# Antibody Fv changes against Dtur_1444

The target is the putative regulatory protein Dtur_1444 from Dictyoglomus turgidum.

Target sequence: MKLINIGFGNMVVSSRIVAIISPDSAPIKRFLSDAKTRNELIDATYGRKTRAVLVLDSGHIVLSALHPETIAARIEGGDKEEESS

Starting Fv, numbered sequentially along each chain: VH: EVQLQESGPSLVKPSQTLSLTCSVTGDSVTSRTWSWIRKFPGNKLEYMGYIRRSGIIYYHPSLKSRISITRDTSKNQYYLQLNSVTTEDTATYYCARGTGYYWGQGTSVTVSS VL: DIVLTQSPATLSVTPGDSVSLSCRASQSDVEDLHWYQQKSHESPRLLIKYITQSASGIPSRFSGSGSGTDFTLSINSVETEDFGMYFCQQQYGKLITFGGGTKLEIK

Predicted complex (target, then binder):
């Protein structure tokens, strides 16, 4: 199990992320509104601009202020290297 | 155990195209992001660009008009092409996984007439 | 562009000294910051990732700290094997840049 930081000390299990999406379209905004209505939207931006939308295999949506490319790099950086204590 | 090995010419004339190959073993060229980084005389490092596992490519803006990064999945290699080189492109060129999680040995390239 | 300014450019020390190497970003928007070590005739290696996390196999005398625009690599009790170049690297989305480096050399 590999945790990645998605901003402000919030962690997500990397293997549970199905997609990392940019929030820049009207269909995505509707998708987020629907998830919020179901209490499945987790806002981890701390009031900063949303830059990435993480879709989890549970159906939950997590918003991050980090760029999608940064999150993808963090996922790759953890796949074959154990964290040192 | 991932290994990266750069290969190509050590000397290129100005205005020509520099072409380098990175051979990857112990990992797949389609399973990670793979990058090119160079170190100039004087120990300055420049991140040149990458190719993602999906095939999406990024180039540093200062190189965008001259650089090409490609891959060949059957050979498990990826490539750097830098057009219209000048003496200012003289550097040690490295292939790397990700932003620099593993580095190749580097290959020294001199641009000179 | 985010510029990383490393200081000092050269740091001359005696083995056993403790030192701090500075990396200063031109903007506070740095998302990730990493440190690399490069010894003579070797390729760079990842030393510290994500500001504070040691890469695999890195001695505990190396530690990283910082936030915002100011980042520090600390070496507690420098050993003779530690001499070489040290580079910081930042990521902000697609933008990845390196600092100018600090040369750690024997006094």
């Amino acid at each position: 199990m590999k945790l990645i930081n998605i901003g402000f000390g919030n962690m997500v299990v990397s293997s549970r992320i199905v997609a990392i999406i940019s929030p820049d379209s009207a269909p995505i905004k509707r998708f987020l509104s629907d998830a919020k209505t179901r209490n499945e939207l987790i806002d981890a931006t701390y009031g900063r601009k949303t830059r990435a939308v993480l879709v989890l295999d549970s159906g939950h949506i997590v918003l991050s202020a980090l760029h999608p490319e940064t999150i993808a790099a963090r996922i790759e950086g953890g796949d074959k290297e154990e964290e040192s204590s | 155990e991932v290994q990266l090995q750069e290969s190509g010419p050590s000397l290129v004339k100005p205005s020509q195209t520099l072409s380098l190959t990175c051979s990857v073993t112990g990992d797949s060229v389609t399973s990670r992001t793979w990058s090119w980084i160079r170190k100039f005389p004087g120990n300055k490092l420049e991140y040149m660009g990458y190719i993602r596992r999906s095939g999406i490519i990024y180039y540093h803006p200062s190189l965008k008009s001259r650089i090409s990064i490609t891959r060949d999945t059957s050979k498990n290699q990826y490539y750097l092409q830098l057009n219209s080189v000048t003496t200012e492109d003289t550097a040690t060129y490295y292939c790397a996984r990700g932003t620099g999680y593993y580095w190749g040995q580097g290959t020294s390239v001199t641009v000179s007439s | 562009d985010i510029v990383l300014t490393q200081s000092p450019a050269t740091l001359s020390v005696t083995p056993g000294d403790s030192v701090s190497l500075s990396c200063r970003a031109s903007q506070s928007d740095v998302e990730d910051l990493h440190w690399y070590q490069q010894k003579s005739h070797e390729s760079p290696r990842l030393l510290i990732k994500y500001i504070t996390q040691s890469a695999s196999g890195i001695p505990s005398r190396f530690s990283g700290s910082g936030s915002g625009t100011d980042f520090t690599l600390s070496i507690n009790s420098v050993e003779t094997e530690d001499f070489g170049m040290y580079f910081c690297q930042q990521q902000y989305g697609k933008l990845i840049t390196f600092g100018g480096g600090t040369k750690l050399e024997i006094k």

All structures and effects here come from computation, not from experiment.

## VH G98H

VH Gly98, in CDR-H3, has no steady target contact. Carrying G98H, the binder forms a predicted interaction that roughly matches that of the starting design. The histidine only grazes target Ala73 and Glu76, while the pose shifts and VH Tyr101 leaves target Gly77. The change is dropped.

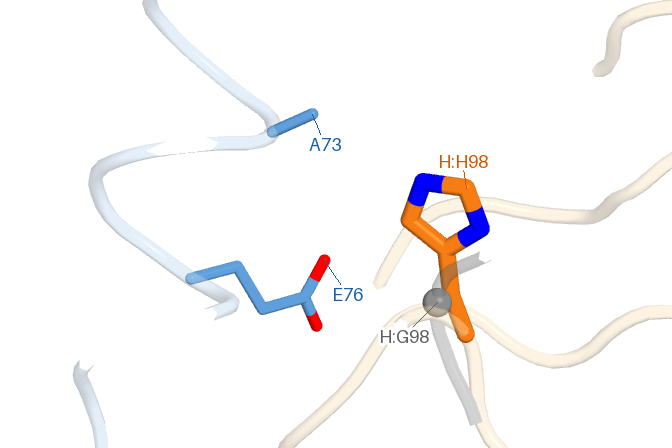
VH G98H near target Ala73 and Glu76, with the old side chain gray, the new one orange and target residues blue. Dashes in these pictures mark polar contacts in a single prediction; the description keeps to bonds found in a majority of the models.

## VL E31Y

VL Glu31, in CDR-L1, lies against target Leu66 and hydrogen-bonds to His67, Thr70 and, through its own backbone, Arg74. The mutant's predicted affinity sinks far below that of the start. No reliable pose emerges, perhaps because a bulky ring cannot reproduce the carboxylate's hydrogen bonds.

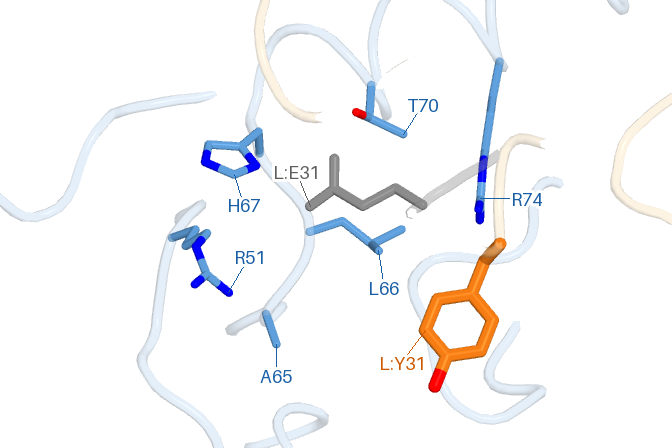
VL E31Y overlaid on the earlier pose, near target His67, Thr70 and Arg74.

## VH R32E

VH Arg32, in CDR-H1, rests against the like-charged target Lys80. Adding R32E should make binding much weaker. The model cannot place the Fv confidently. Although glutamate could pair with target Lys80, the surrounding stretch is rich in acids that may repel it.

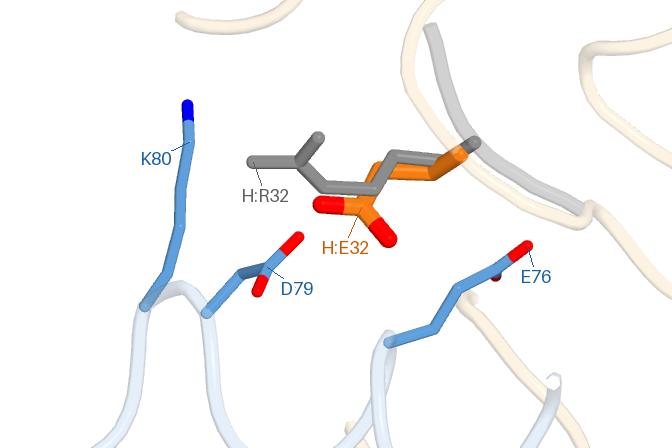
VH R32E overlaid on the earlier pose, near target Glu76, Asp79 and Lys80.

## VL A55L + K94S

VL Ala55, in CDR-L2, has no steady contact, while VL Lys94, in CDR-L3, leans on target Glu69. Should both changes be adopted, the target is expected to be held far more weakly. The pose becomes uncertain. Losing a positive charge beside target Glu69 may matter, but neither change is tested alone.

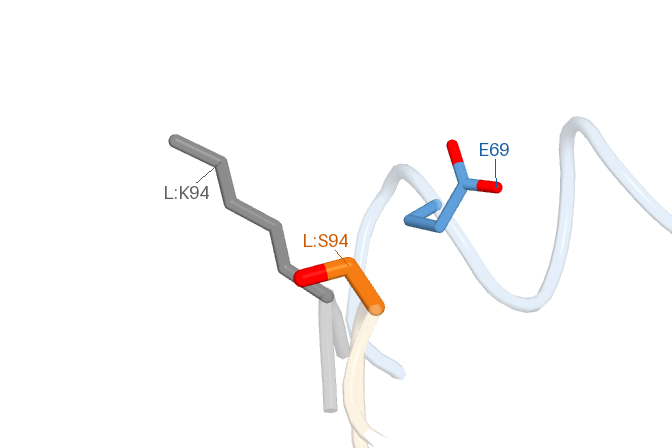
VL K94S beside target Glu69.

## VL Q91R

VL Gln91, in CDR-L3, brushes target Glu69, Thr70 and Ala73. Summed up, the prediction for Q91R is much better. Arginine packs against target Thr70 and Ala73, probably helped by its longer reach and by a charge that suits nearby Glu69. This becomes the best design so far.

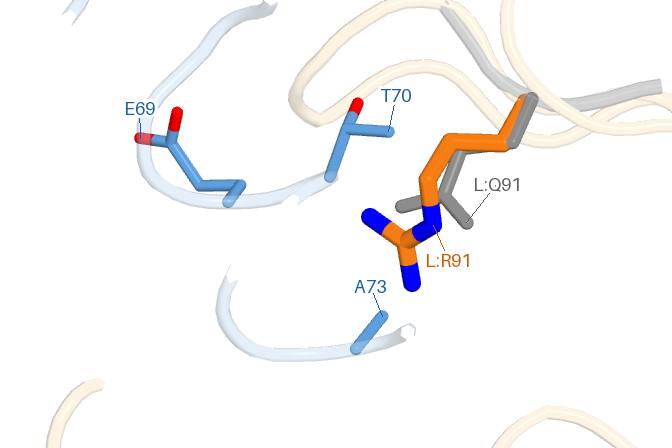
VL Q91R with target Glu69, Thr70 and Ala73.

## VL S56G + R91H

VL Ser56, in CDR-L2, has no lasting contact, and VL Arg91 covers target Thr70 and Ala73. Carrying S56G + R91H, the binder forms a far weaker modelled interaction than the best design so far. No dependable pose remains. Losing arginine's reach is a plausible cause, though the glycine may contribute.

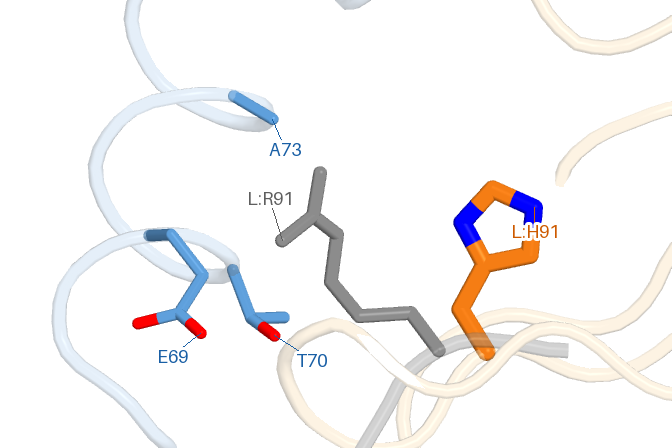
VL R91H with target Glu69, Thr70 and Ala73.

## VH Y50L + VL D32N + VL G93S

VH Tyr50, in CDR-H2, lacks steady contacts. VL Asp32 forms a salt bridge with target Arg74, and the VL Gly93 backbone hydrogen-bonds to target Thr70. Predicted affinity falls far below that of the best design so far. The pose is unresolved. Neutralizing the aspartate or crowding the glycine site could each be responsible.

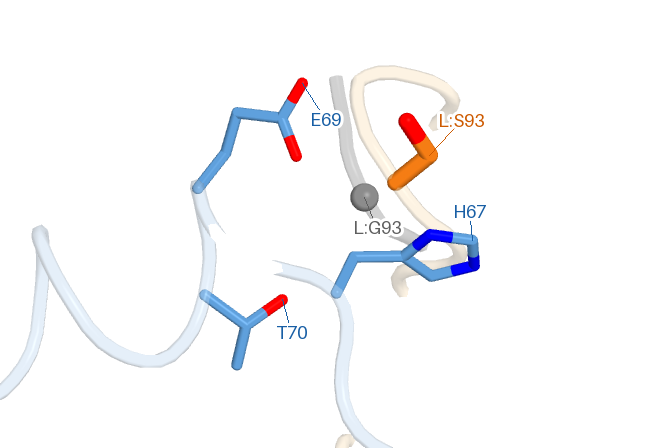
VL G93S with target His67, Glu69 and Thr70.

## VH R32K + VH R52W + VL Q53E

VH Arg32 now skims target Glu76 and Asp79, and VH Arg52, in CDR-H2, skims target Ala72, Ala73 and Glu76. VL Gln53 has no steady partner. Adding these changes should make binding tighter.

VH Lys32 forms a salt bridge with target Glu81, and VH Trp52 covers target Ala72 and Ala73, whose small nonpolar side chains probably suit a broad ring. VL Glu53 stays unengaged, and VL Lys94 loses a salt bridge to target Glu69. The credit cannot be divided, and all three changes carry forward.

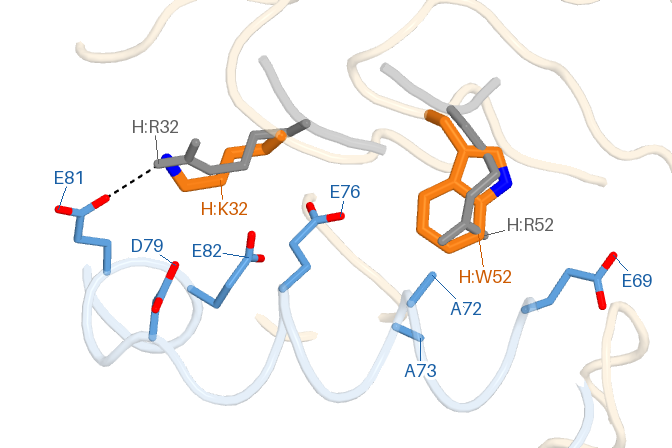
VH R32K + R52W with target Ala72, Ala73, Glu76 and Glu81.

## VL E31Q + K49H

VL Glu31 bonds to target His67, Thr70 and Arg74, while VL Lys49, in the framework, pairs with target Glu83. Should these changes be adopted, the predicted hold on the target will be far weaker. No trustworthy pose results. Glutamine may be a poorer hydrogen-bond acceptor here, and histidine probably gives up the salt bridge.

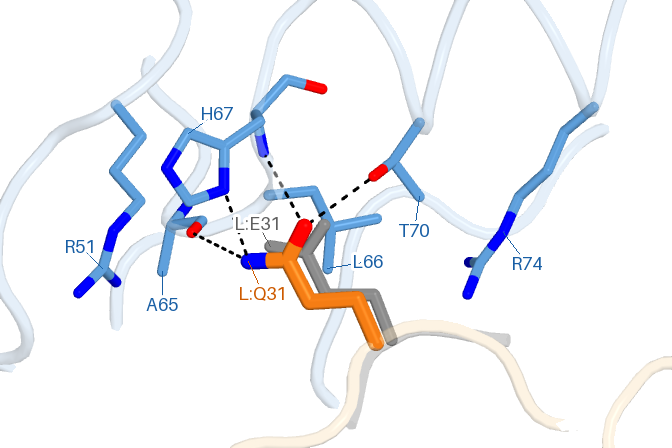
VL E31Q with target Leu66, His67, Thr70 and Arg74.

## VH R97G + VL E31L + VL G93S

VH Arg97, in CDR-H3, hydrogen-bonds to the backbone of target Glu81 and Glu82. VL Glu31 and Gly93 both bond to target Thr70. In brief, the computed outcome is far worse. The Fv has no clear placement, plausibly because two hydrogen-bonding side chains vanish together.

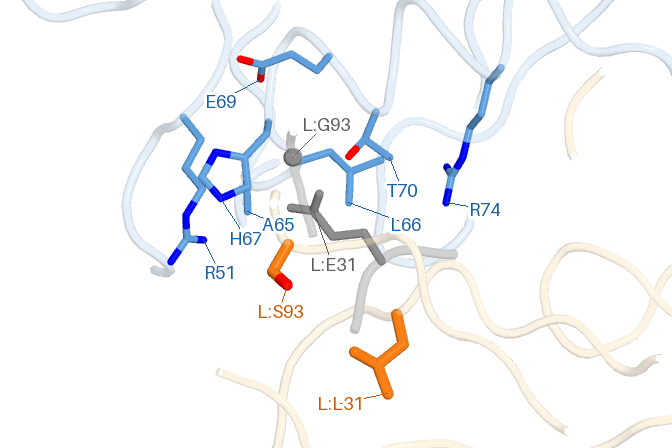
VL E31L + G93S with target His67, Glu69, Thr70 and Arg74.

## VH K32Y + G98S

VH Lys32 pairs with target Glu81, and VH Gly98 just reaches target Glu82. Carrying K32Y + G98S, the binder forms a predicted interaction about equal to that of the best design so far. The tyrosine rests on target Glu76 and the serine hydrogen-bonds to it. These gains seem to offset losing the salt bridge and the bond from VH Arg97 to target Glu81. Neither change is kept.

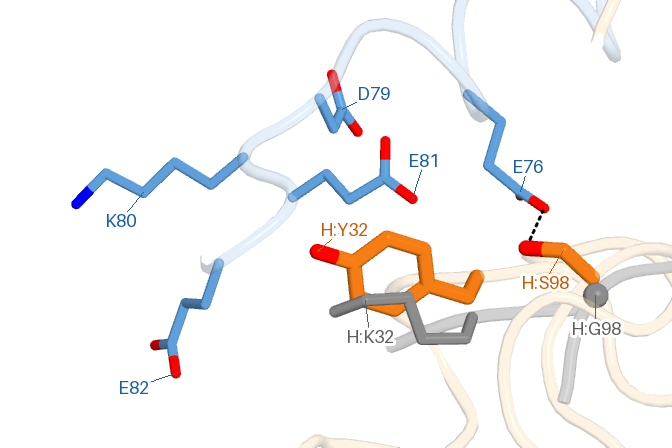
VH K32Y + G98S with target Glu76, Glu81 and Glu82.

## VH R97Y + G98W

VH Arg97 holds target Glu81 and Glu82, and VH Gly98 grazes the latter. The mutant's computed affinity sinks below that of the best design so far. The tryptophan engages target Ala73 and Glu76, but the tyrosine only brushes Glu76 and Gly77. VL Arg91 loses target Ala73 and VL Gly93 its bond to target Thr70, suggesting that the added bulk disturbs CDR-L3.

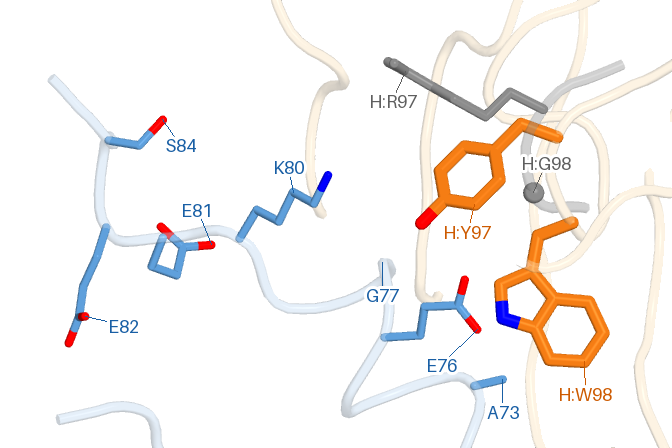
VH R97Y + G98W with target Ala73, Glu76, Gly77 and Glu82.

## VH Y102F + VL D32Q

VH Tyr102, in CDR-H3, lies on target Ser85, and VL Asp32 pairs with target Arg74. Adding these changes should weaken binding greatly. The phenylalanine scarcely reaches target Ser84, the glutamine has no steady contact, and packing on target Ala73 and Gly77 is lost elsewhere. The missing salt bridge is the likelier cause, consistent with the mutant containing VL D32N.

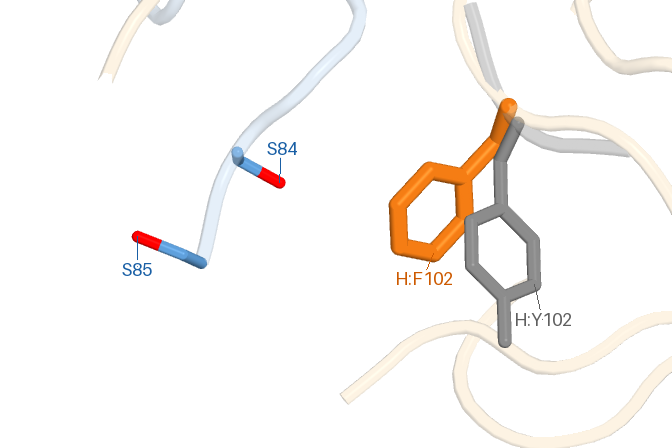
VH Y102F with target Ser84 and Ser85.

## VH G98A + T99F

In CDR-H3, VH Gly98 grazes target Glu82 and VH Thr99 has no steady contact. The mutant's modelled interaction gains strength over the best design so far. The alanine brushes target Glu76, the phenylalanine settles on target Ala73, and VH Tyr101 gains a hydrogen bond to the backbone of target Gly77. More nonpolar cover on the helix may explain the gain. Both changes carry forward.

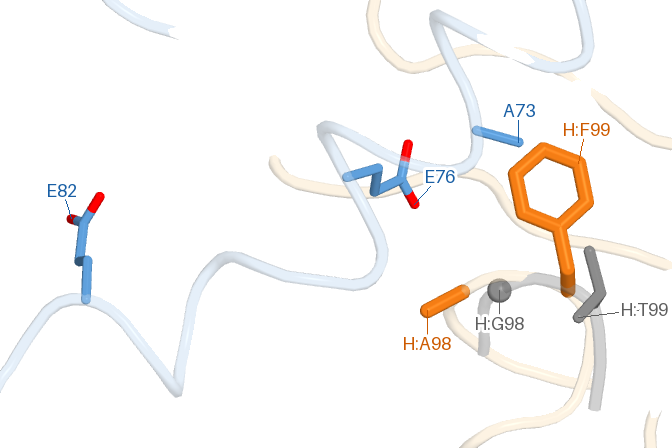
VH G98A + T99F with target Ala73, Glu76 and Glu82.

## VH W52Y + Y101V

VH Trp52 spans target Glu69, Ala72 and Ala73, while VH Tyr101 packs against and bonds to target Gly77. Should these changes be adopted, the target is predicted to be held more weakly. The new tyrosine only skims target Glu69 and the valine disengages, so both seem too small to reach their partners.

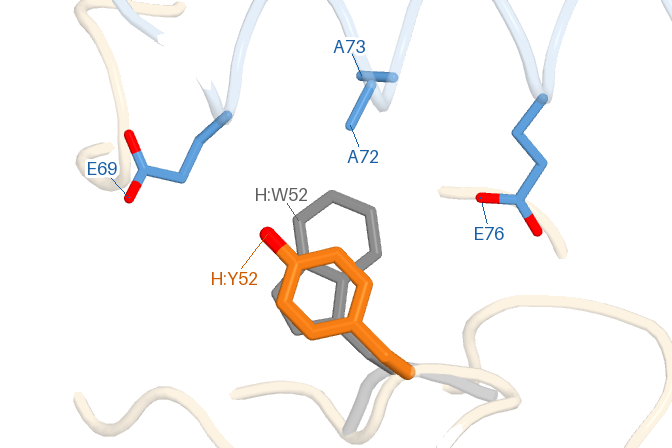
VH W52Y with target Glu69, Ala72, Ala73 and Glu76.

## VH F99L + VH Y101A + VL E31D

VH Phe99 contacts target Ala73, VH Tyr101 holds target Gly77, and VL Glu31 bonds to target His67, Thr70 and Arg74. Summed up, the prediction is much worse. The aspartate keeps its predecessor's contacts except the bond to target Arg74. The pose shifts, both new VH residues meet target Lys80, and VH Lys32 and Thr33 lose target Glu76. Removing the rings may let VH slide, though the shorter acid could contribute.

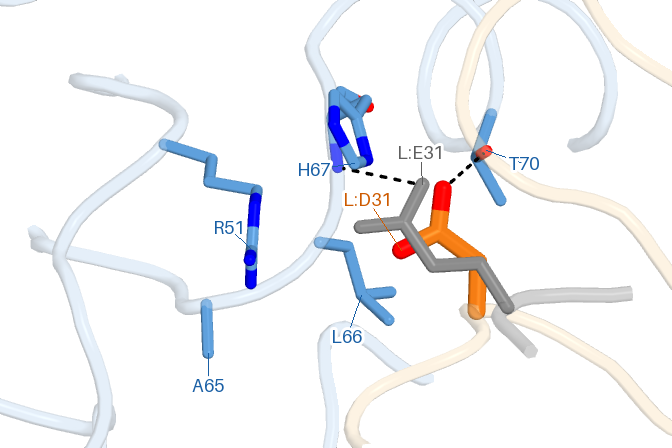
VL E31D with target Leu66, His67 and Thr70.

## What the target wants

The best design overall carries VH R32K + R52W + G98A + T99F and VL Q53E + Q91R. It is predicted to bind far better than the start, with a confidently modelled interface.

Final sequence: VH: EVQLQESGPSLVKPSQTLSLTCSVTGDSVTSKTWSWIRKFPGNKLEYMGYIWRSGIIYYHPSLKSRISITRDTSKNQYYLQLNSVTTEDTATYYCARAFGYYWGQGTSVTVSS VL: DIVLTQSPATLSVTPGDSVSLSCRASQSDVEDLHWYQQKSHESPRLLIKYITESASGIPSRFSGSGSGTDFTLSINSVETEDFGMYFCQQRYGKLITFGGGTKLEIK

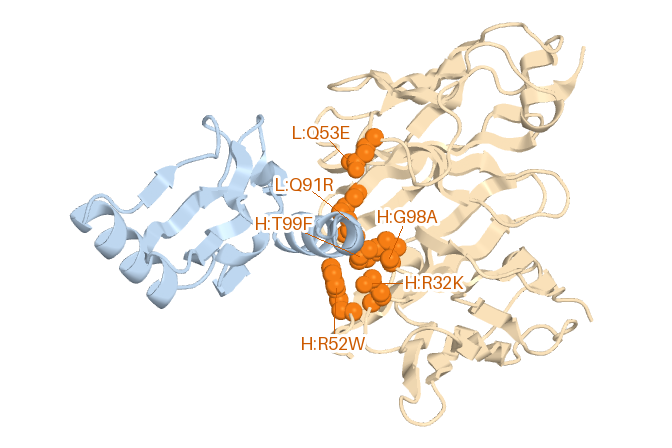
The final complex, with the target pale blue, the binder pale orange and side chains that differ from the start as orange spheres.

The predictions favor a polar anchor on VL: Glu31 bonding to target His67 and Thr70, Asp32 and Tyr50 meeting target Arg74, Tyr92 bonding to target Arg51, and Gly93 offering its backbone to target Thr70. They also favor large side chains over the target's small helical residues Ala72, Ala73 and Gly77, supplied by VL Arg91 and the rings of VH Trp52, Phe99 and Tyr101. VH Thr33 adds hydrogen bonds to target Glu76.

They disfavor glutamate at VH 32, smaller replacements for those rings, and substitutions at VL Glu31 or Asp32, while extra bulk at VH 98 shows no benefit. Most of these preferences are inferred from combined changes. The clearest single-change evidence supports arginine at VL 91 and warns against VL E31Y and VH R32E.